Substitutions in a minibinder against VapC9

The target is the putative ribonuclease VapC9, or possibly one domain of it. The site is a mostly helical surface that mixes hydrophobic side chains with charged and polar ones.

Target sequence: MNILDASAIFNLFQGGKYEILVMGATIPLARYEIGNILWKNYNIRGRISKEEALKSGTVLFELFDSIEPVKPSSELTLSLSLEEGLTFYDSSYLVSAIETGYNLVTDDMKLYKIASSKVRVMTSSDLK

Starting sequence of the 86-residue minibinder: SGKRERERMADKRFLWTLALQLATTIRDMRKKAAASPVGSAAWRAYERVARFLTKALKKAIRLFAEFNSGEETDELEREAQKILNS

Nothing here is measured in a lab: structures and outcomes alike are computed predictions. Each variant makes a substitution in the binder and is compared with the reference, the best design so far, which is initially the starting sequence.

1. Q: What does L22A, in the binder's first helix, do?

A: It makes a poorer predicted binder, so the reference stands. Binder L22 rests against target Y18, whereas the alanine variant cannot be placed on the target with confidence. Alanine is probably too short to cover the aromatic ring as leucine does.

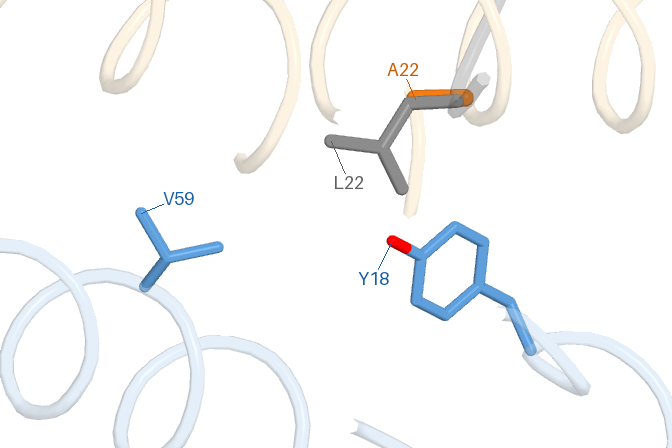
Binder L22A beside target Y18 and V59, with the old side chain in gray, the new one in orange and target residues in blue. Each close-up shows one of several predicted models, with close polar atoms joined by dashes; only those that persist from model to model count as bonds in the text.

2. Q: How does arginine fare at the same position, as L22R?

A: It is predicted to destabilize the complex, and leucine stays. No reliable binding arrangement emerges to show what replaces the contact with target Y18. Arginine has ample length, so its charged tip may be what suits this hydrophobic patch poorly.

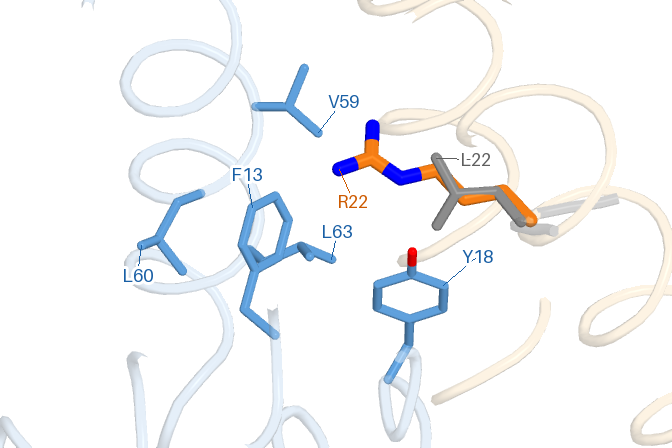
Binder L22R, with the variant laid onto the earlier design's pose, among target F13, Y18, V59, L60 and L63.

3. Q: What follows from R48I, in the second helix?

A: The variant is a poorer predicted binder and is set aside. Binder R48 hydrogen bonds to the backbone of target S66, while isoleucine, whose side chain cannot donate such a bond, makes no lasting contact. Binder K55 also loses its salt bridge to target E62. These losses seem to outweigh a new hydrogen bond from binder D11 to target S49.

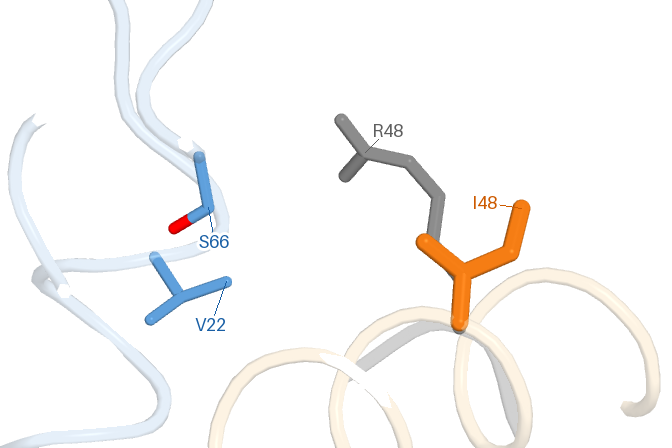
Binder R48I near target V22 and S66.

4. Q: What happens when T25Y puts an aromatic ring in the first helix?

A: The result is a far poorer predicted binder, so threonine remains. Binder T25 lies against target Y18 and E19, but with tyrosine the binder's placement becomes uncertain. A plausible reading is that the large ring does not fit where the two proteins approach closely.

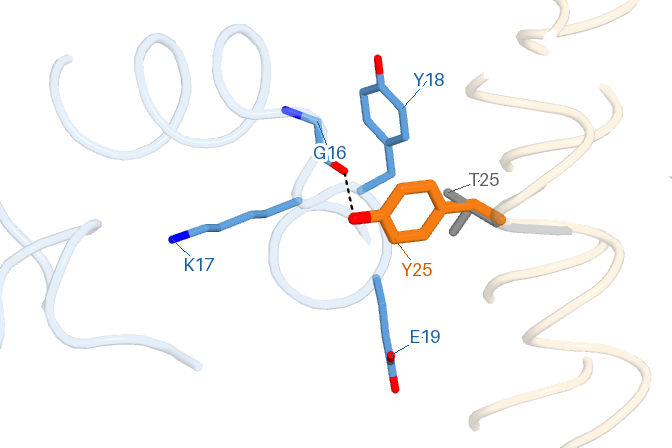
Binder T25Y alongside target G16, K17, Y18 and E19.

5. Q: How does F14M, earlier in that helix, affect the complex?

A: It is predicted to stabilize the complex, and this variant becomes the reference. Binder F14 touches target S56; methionine keeps that contact and also reaches target E52. Elsewhere, binder D11 gains a hydrogen bond to target S49, and binder L63 meets target K55. A flexible chain may follow the target helix more easily than a rigid ring.

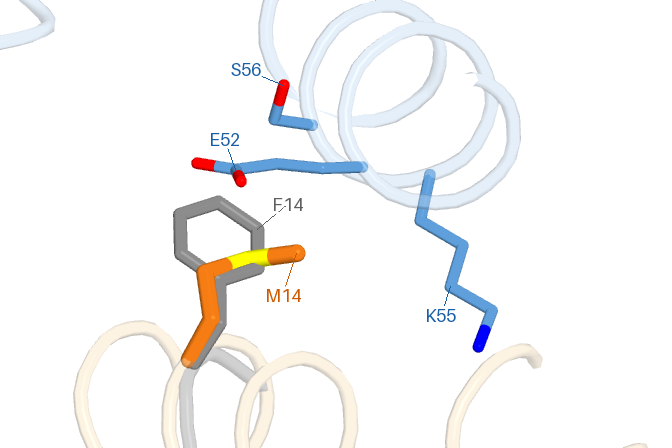
Binder F14M with target E52, K55 and S56.

6. Q: What about L18M, one helical turn along?

A: This is a better predicted binder, and M18 joins M14 in the reference. Binder L18 contacts target F13, Y18 and V59, whereas methionine contacts target F13, S56 and V59. Binder D11 now lies against target K55 and gives up its hydrogen bond to target S49. The longer, unbranched side chain probably settles more comfortably into this largely hydrophobic spot.

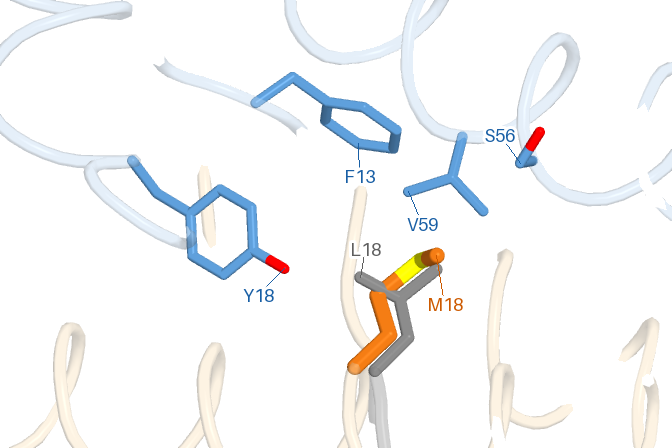
Binder L18M among target F13, Y18, S56 and V59.

7. Q: What is the effect of K59Y, in the second helix?

A: It is predicted to destabilize the complex greatly and is not kept. Lysine and tyrosine both lean on target T58. The variant even adds a salt bridge from binder K32 to target E19 and a hydrogen bond from binder R48 to the backbone of target S66. The contacts do not explain the drop, though the ring's bulk may matter.

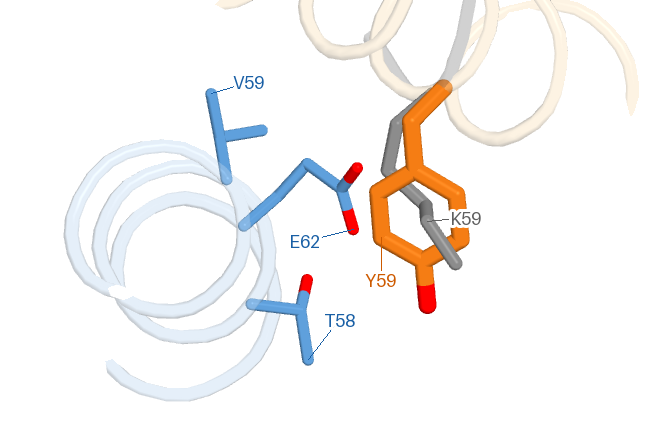
Binder K59Y next to target T58, V59 and E62.

8. Q: And if that lysine becomes threonine, K59T?

A: The variant is a better predicted binder and takes over as the reference. Lysine's contact with target T58 gives way to a hydrogen bond from threonine to target E62. Binder D11 regains its bond to target S49 and stops resting on target K55. A short side chain bearing a hydroxyl appears well placed to donate to the glutamate's carboxylate.

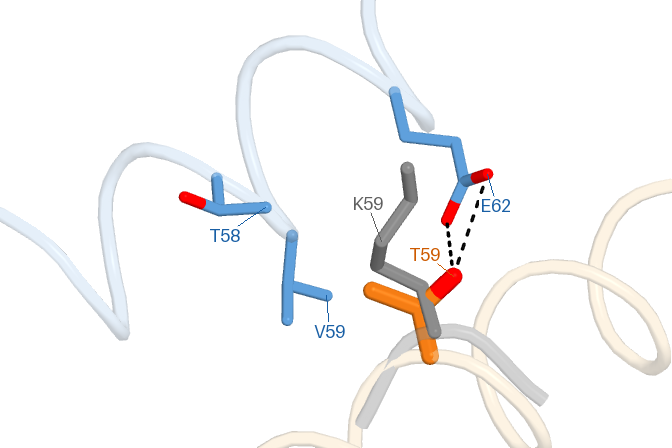
Binder K59T next to target T58, V59 and E62.

9. Q: How does T59H, another polar choice, compare?

A: It gives a much poorer predicted binder, so T59 is retained. Like threonine, histidine hydrogen bonds to target E62, and it also presses against target T58 and E62, while binder Y46 loses touch with target M23. The hydrogen bond alone is evidently not enough. Taken with tyrosine, this suggests that a ring here disturbs how the second helix sits.

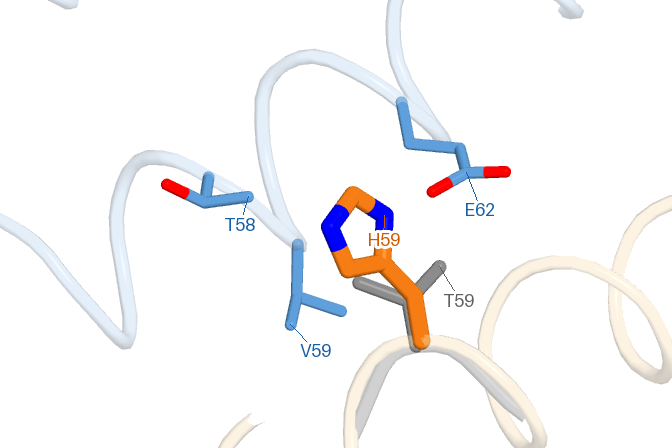
Binder T59H with target T58, V59 and E62.

10. Q: What does M14F, restoring the starting residue, do in the present reference?

A: The reversal is predicted to destabilize the complex, and methionine stays. Both side chains touch target E52 and S56 here. The variant also gains a salt bridge from binder E66 to target K55 and a contact between binder F67 and target E51. The contacts therefore leave the result unexplained, and methionine's advantage may lie in its shape more than in reaching target E52.

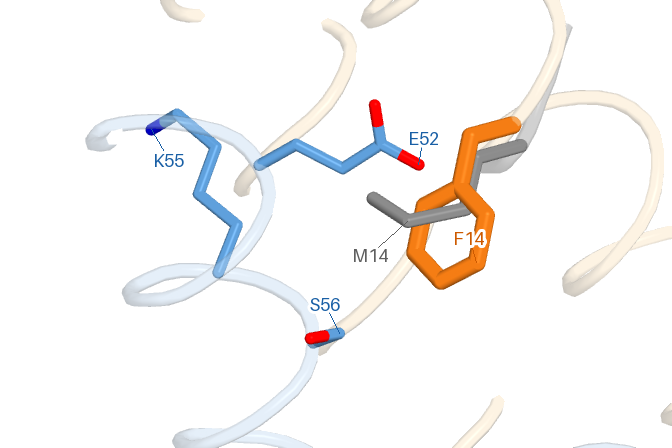
Binder M14F beside target E52, K55 and S56.

11. Q: What comes of enlarging a ring in the second helix with F67W?

A: Predicted binding is essentially unchanged, and the reference keeps F67. Either ring lies against target K55. The extra surface of tryptophan apparently finds nothing more to engage.

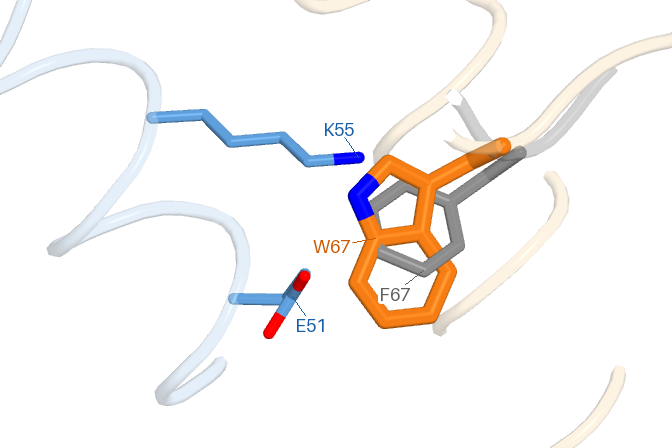
Binder F67W near target E51 and K55.

12. Q: What happens when A56G removes a methyl group from the second helix?

A: A poorer predicted binder results, and alanine is kept. Binder A56 sits against target L63, while glycine only grazes target V59, E62 and L63. Binder Y46 loses target M23, although binder K32 pairs with target E19 and binder L53 meets target V22. The methyl group probably fills a small hydrophobic space, and glycine may also loosen the helix.

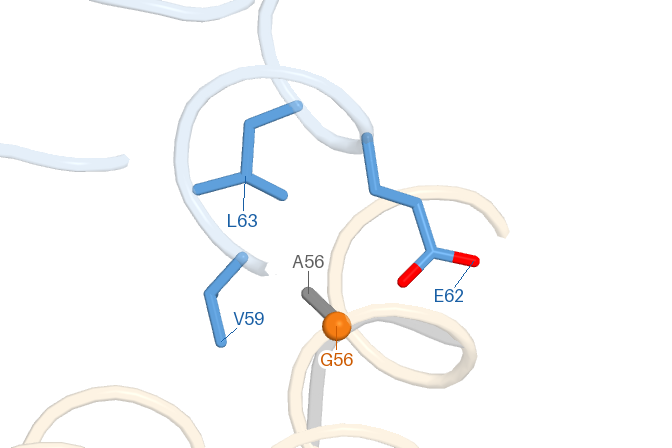
Binder A56G facing target V59, E62 and L63.

13. Q: How does F67L, trading a ring for an aliphatic chain, turn out?

A: It leaves the predicted stability of the complex about the same and is not adopted. Leucine preserves phenylalanine's contact with target K55, and binder E66 gains a salt bridge to that lysine. Together with tryptophan, this suggests that various sizeable hydrophobic residues can cover the lysine's hydrocarbon stem.

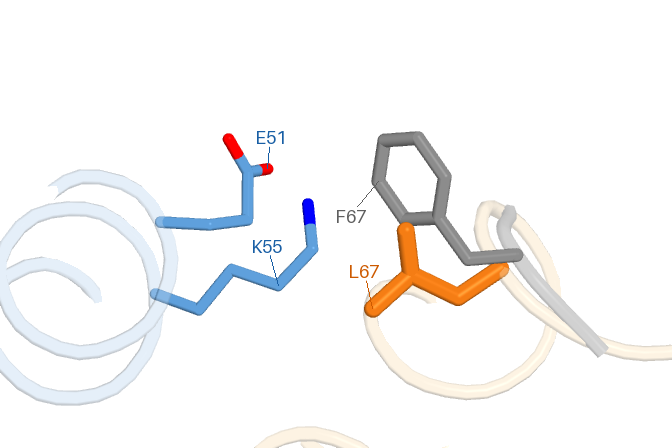
Binder F67L near target E51 and K55.

14. Q: What does M18V do in the first helix?

A: Valine is predicted to destabilize the complex, so M18 remains. Methionine fits against target F13, S56 and V59, but valine merely brushes target Y18 and V59. Binder Q21 gains a hydrogen bond to target Y18 and binder T25 touches the same residue, without making up the difference. Valine seems too short to span the gap to target F13.

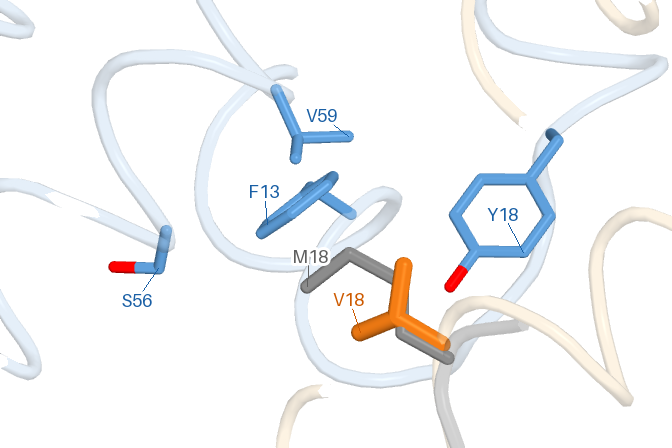
Binder M18V among target F13, Y18, S56 and V59.

15. Q: What if F52N puts a small polar residue in the second helix?

A: The variant is a comparable predicted binder, and the reference is unchanged. Binder F52 touches target V22 and S66, while asparagine retains only the serine contact. Binder K32 gains a salt bridge to target E19, and binder K55 no longer rests on target E62. The ring appears to bring little net benefit.

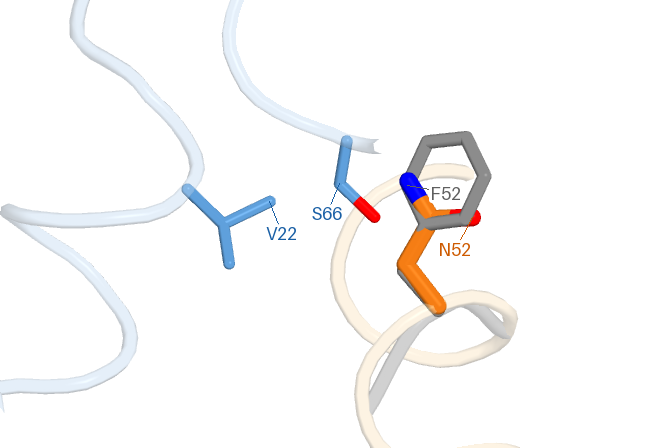
Binder F52N with target V22 and S66.

16. Q: How does the complex respond to L22E, in the first helix?

A: It is predicted to be strongly destabilized, and L22 stays. Glutamate still lies against target Y18, as leucine does, and the variant adds a salt bridge from binder K32 to target E19 and a contact from binder L53 to target L63. The likely cost is pulling a carboxylate out of water into hydrophobic surroundings, consistent with arginine also faring poorly here.

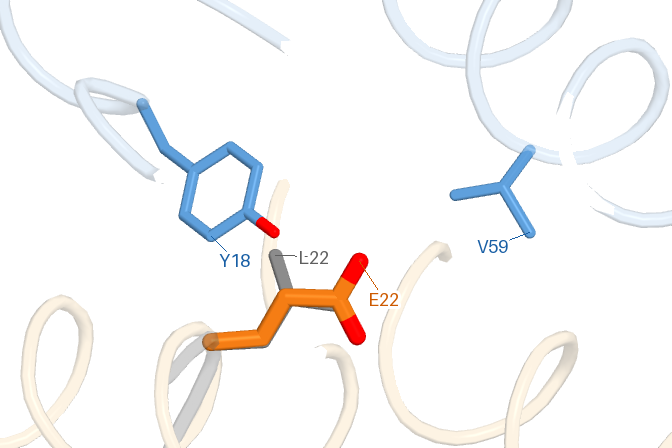
Binder L22E beside target Y18 and V59.

17. Q: What does the charge reversal E77K, in the third helix, change?

A: It makes no appreciable difference to predicted binding and is not carried forward. Neither glutamate nor lysine keeps up any contact with the target, so the position is presumably too distant for its charge to matter much.

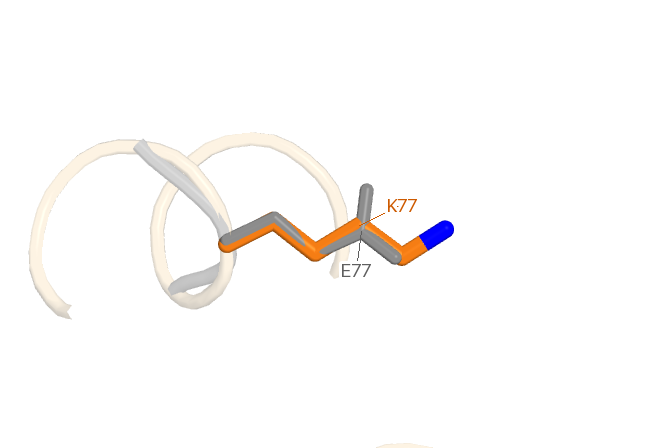
Binder E77K, with no target residue close enough to be drawn.

18. Q: What is the outcome of M18W, back in the first helix?

A: The variant is a far poorer predicted binder, and methionine is retained. Tryptophan keeps methionine's contacts with target F13, S56 and V59 and adds target K55. Binder Q21 and T25 engage target Y18 and binder K32 pairs with target E19, but binder M14 loses target S56. The bulky ring may overfill the space and displace its neighbour.

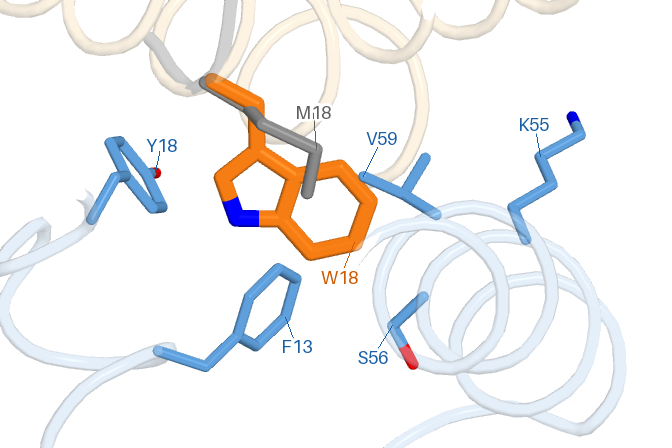
Binder M18W among target F13, Y18, K55, S56 and V59.

19. Q: How does F52V fare in the second helix?

A: It is predicted to stabilize the complex and enters the reference. Valine touches target V22 and S66 just as phenylalanine does, so the contacts do not account for the gain. Since asparagine is neutral here, the benefit may come from being both compact and hydrophobic.

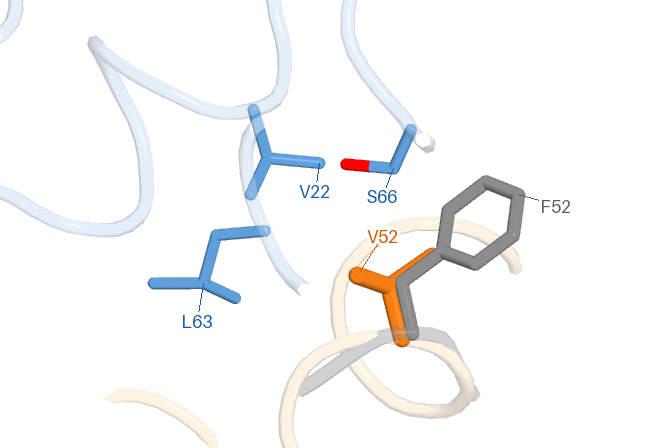
Binder F52V with target V22, L63 and S66.

The best design overall is variant 19, which carries F14M, L18M, F52V and K59T. It is a far better predicted binder than the starting design, and its interface is modelled with confidence.

Final sequence: SGKRERERMADKRMLWTMALQLATTIRDMRKKAAASPVGSAAWRAYERVARVLTKALKTAIRLFAEFNSGEETDELEREAQKILNS

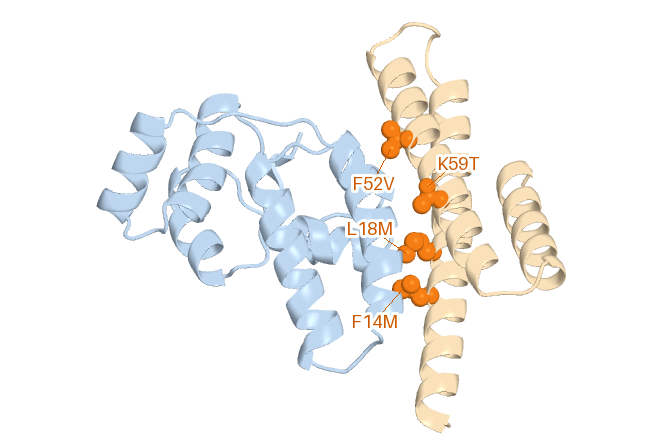
The whole final complex, with the target in pale blue, the binder in pale orange and the side chains that differ from the start as orange spheres.

For this target, the predictions favor two binder helices presenting mostly hydrophobic side chains of modest size. On the first, they prefer flexible methionine at position 14, against target E52 and S56, and at 18, against target F13, S56 and V59. Leucine at 22 and threonine at 25 cover target Y18.

On the second helix, they favor arginine at 48 for hydrogen bonds to the backbone of target V22 and S66, valine at 52 against those same residues, alanine at 56 against target L63, and threonine at 59 for a hydrogen bond to target E62. Binder position 67 accepts phenylalanine, tryptophan or leucine, and position 77, in the third helix, takes either charge. Salt bridges from binder D11 to target K55 and from binder K32 to target E19 appear in the final model, though no variant tests them directly.

The largest predicted penalties come from rings at binder positions 25 and 59, tryptophan at 18 and a negative charge at 22. The predictions also disfavor phenylalanine at 14, valine at 18, alanine or arginine at 22, isoleucine at 48 and glycine at 56. Matching size and polarity to each spot appears to matter more than adding contacts.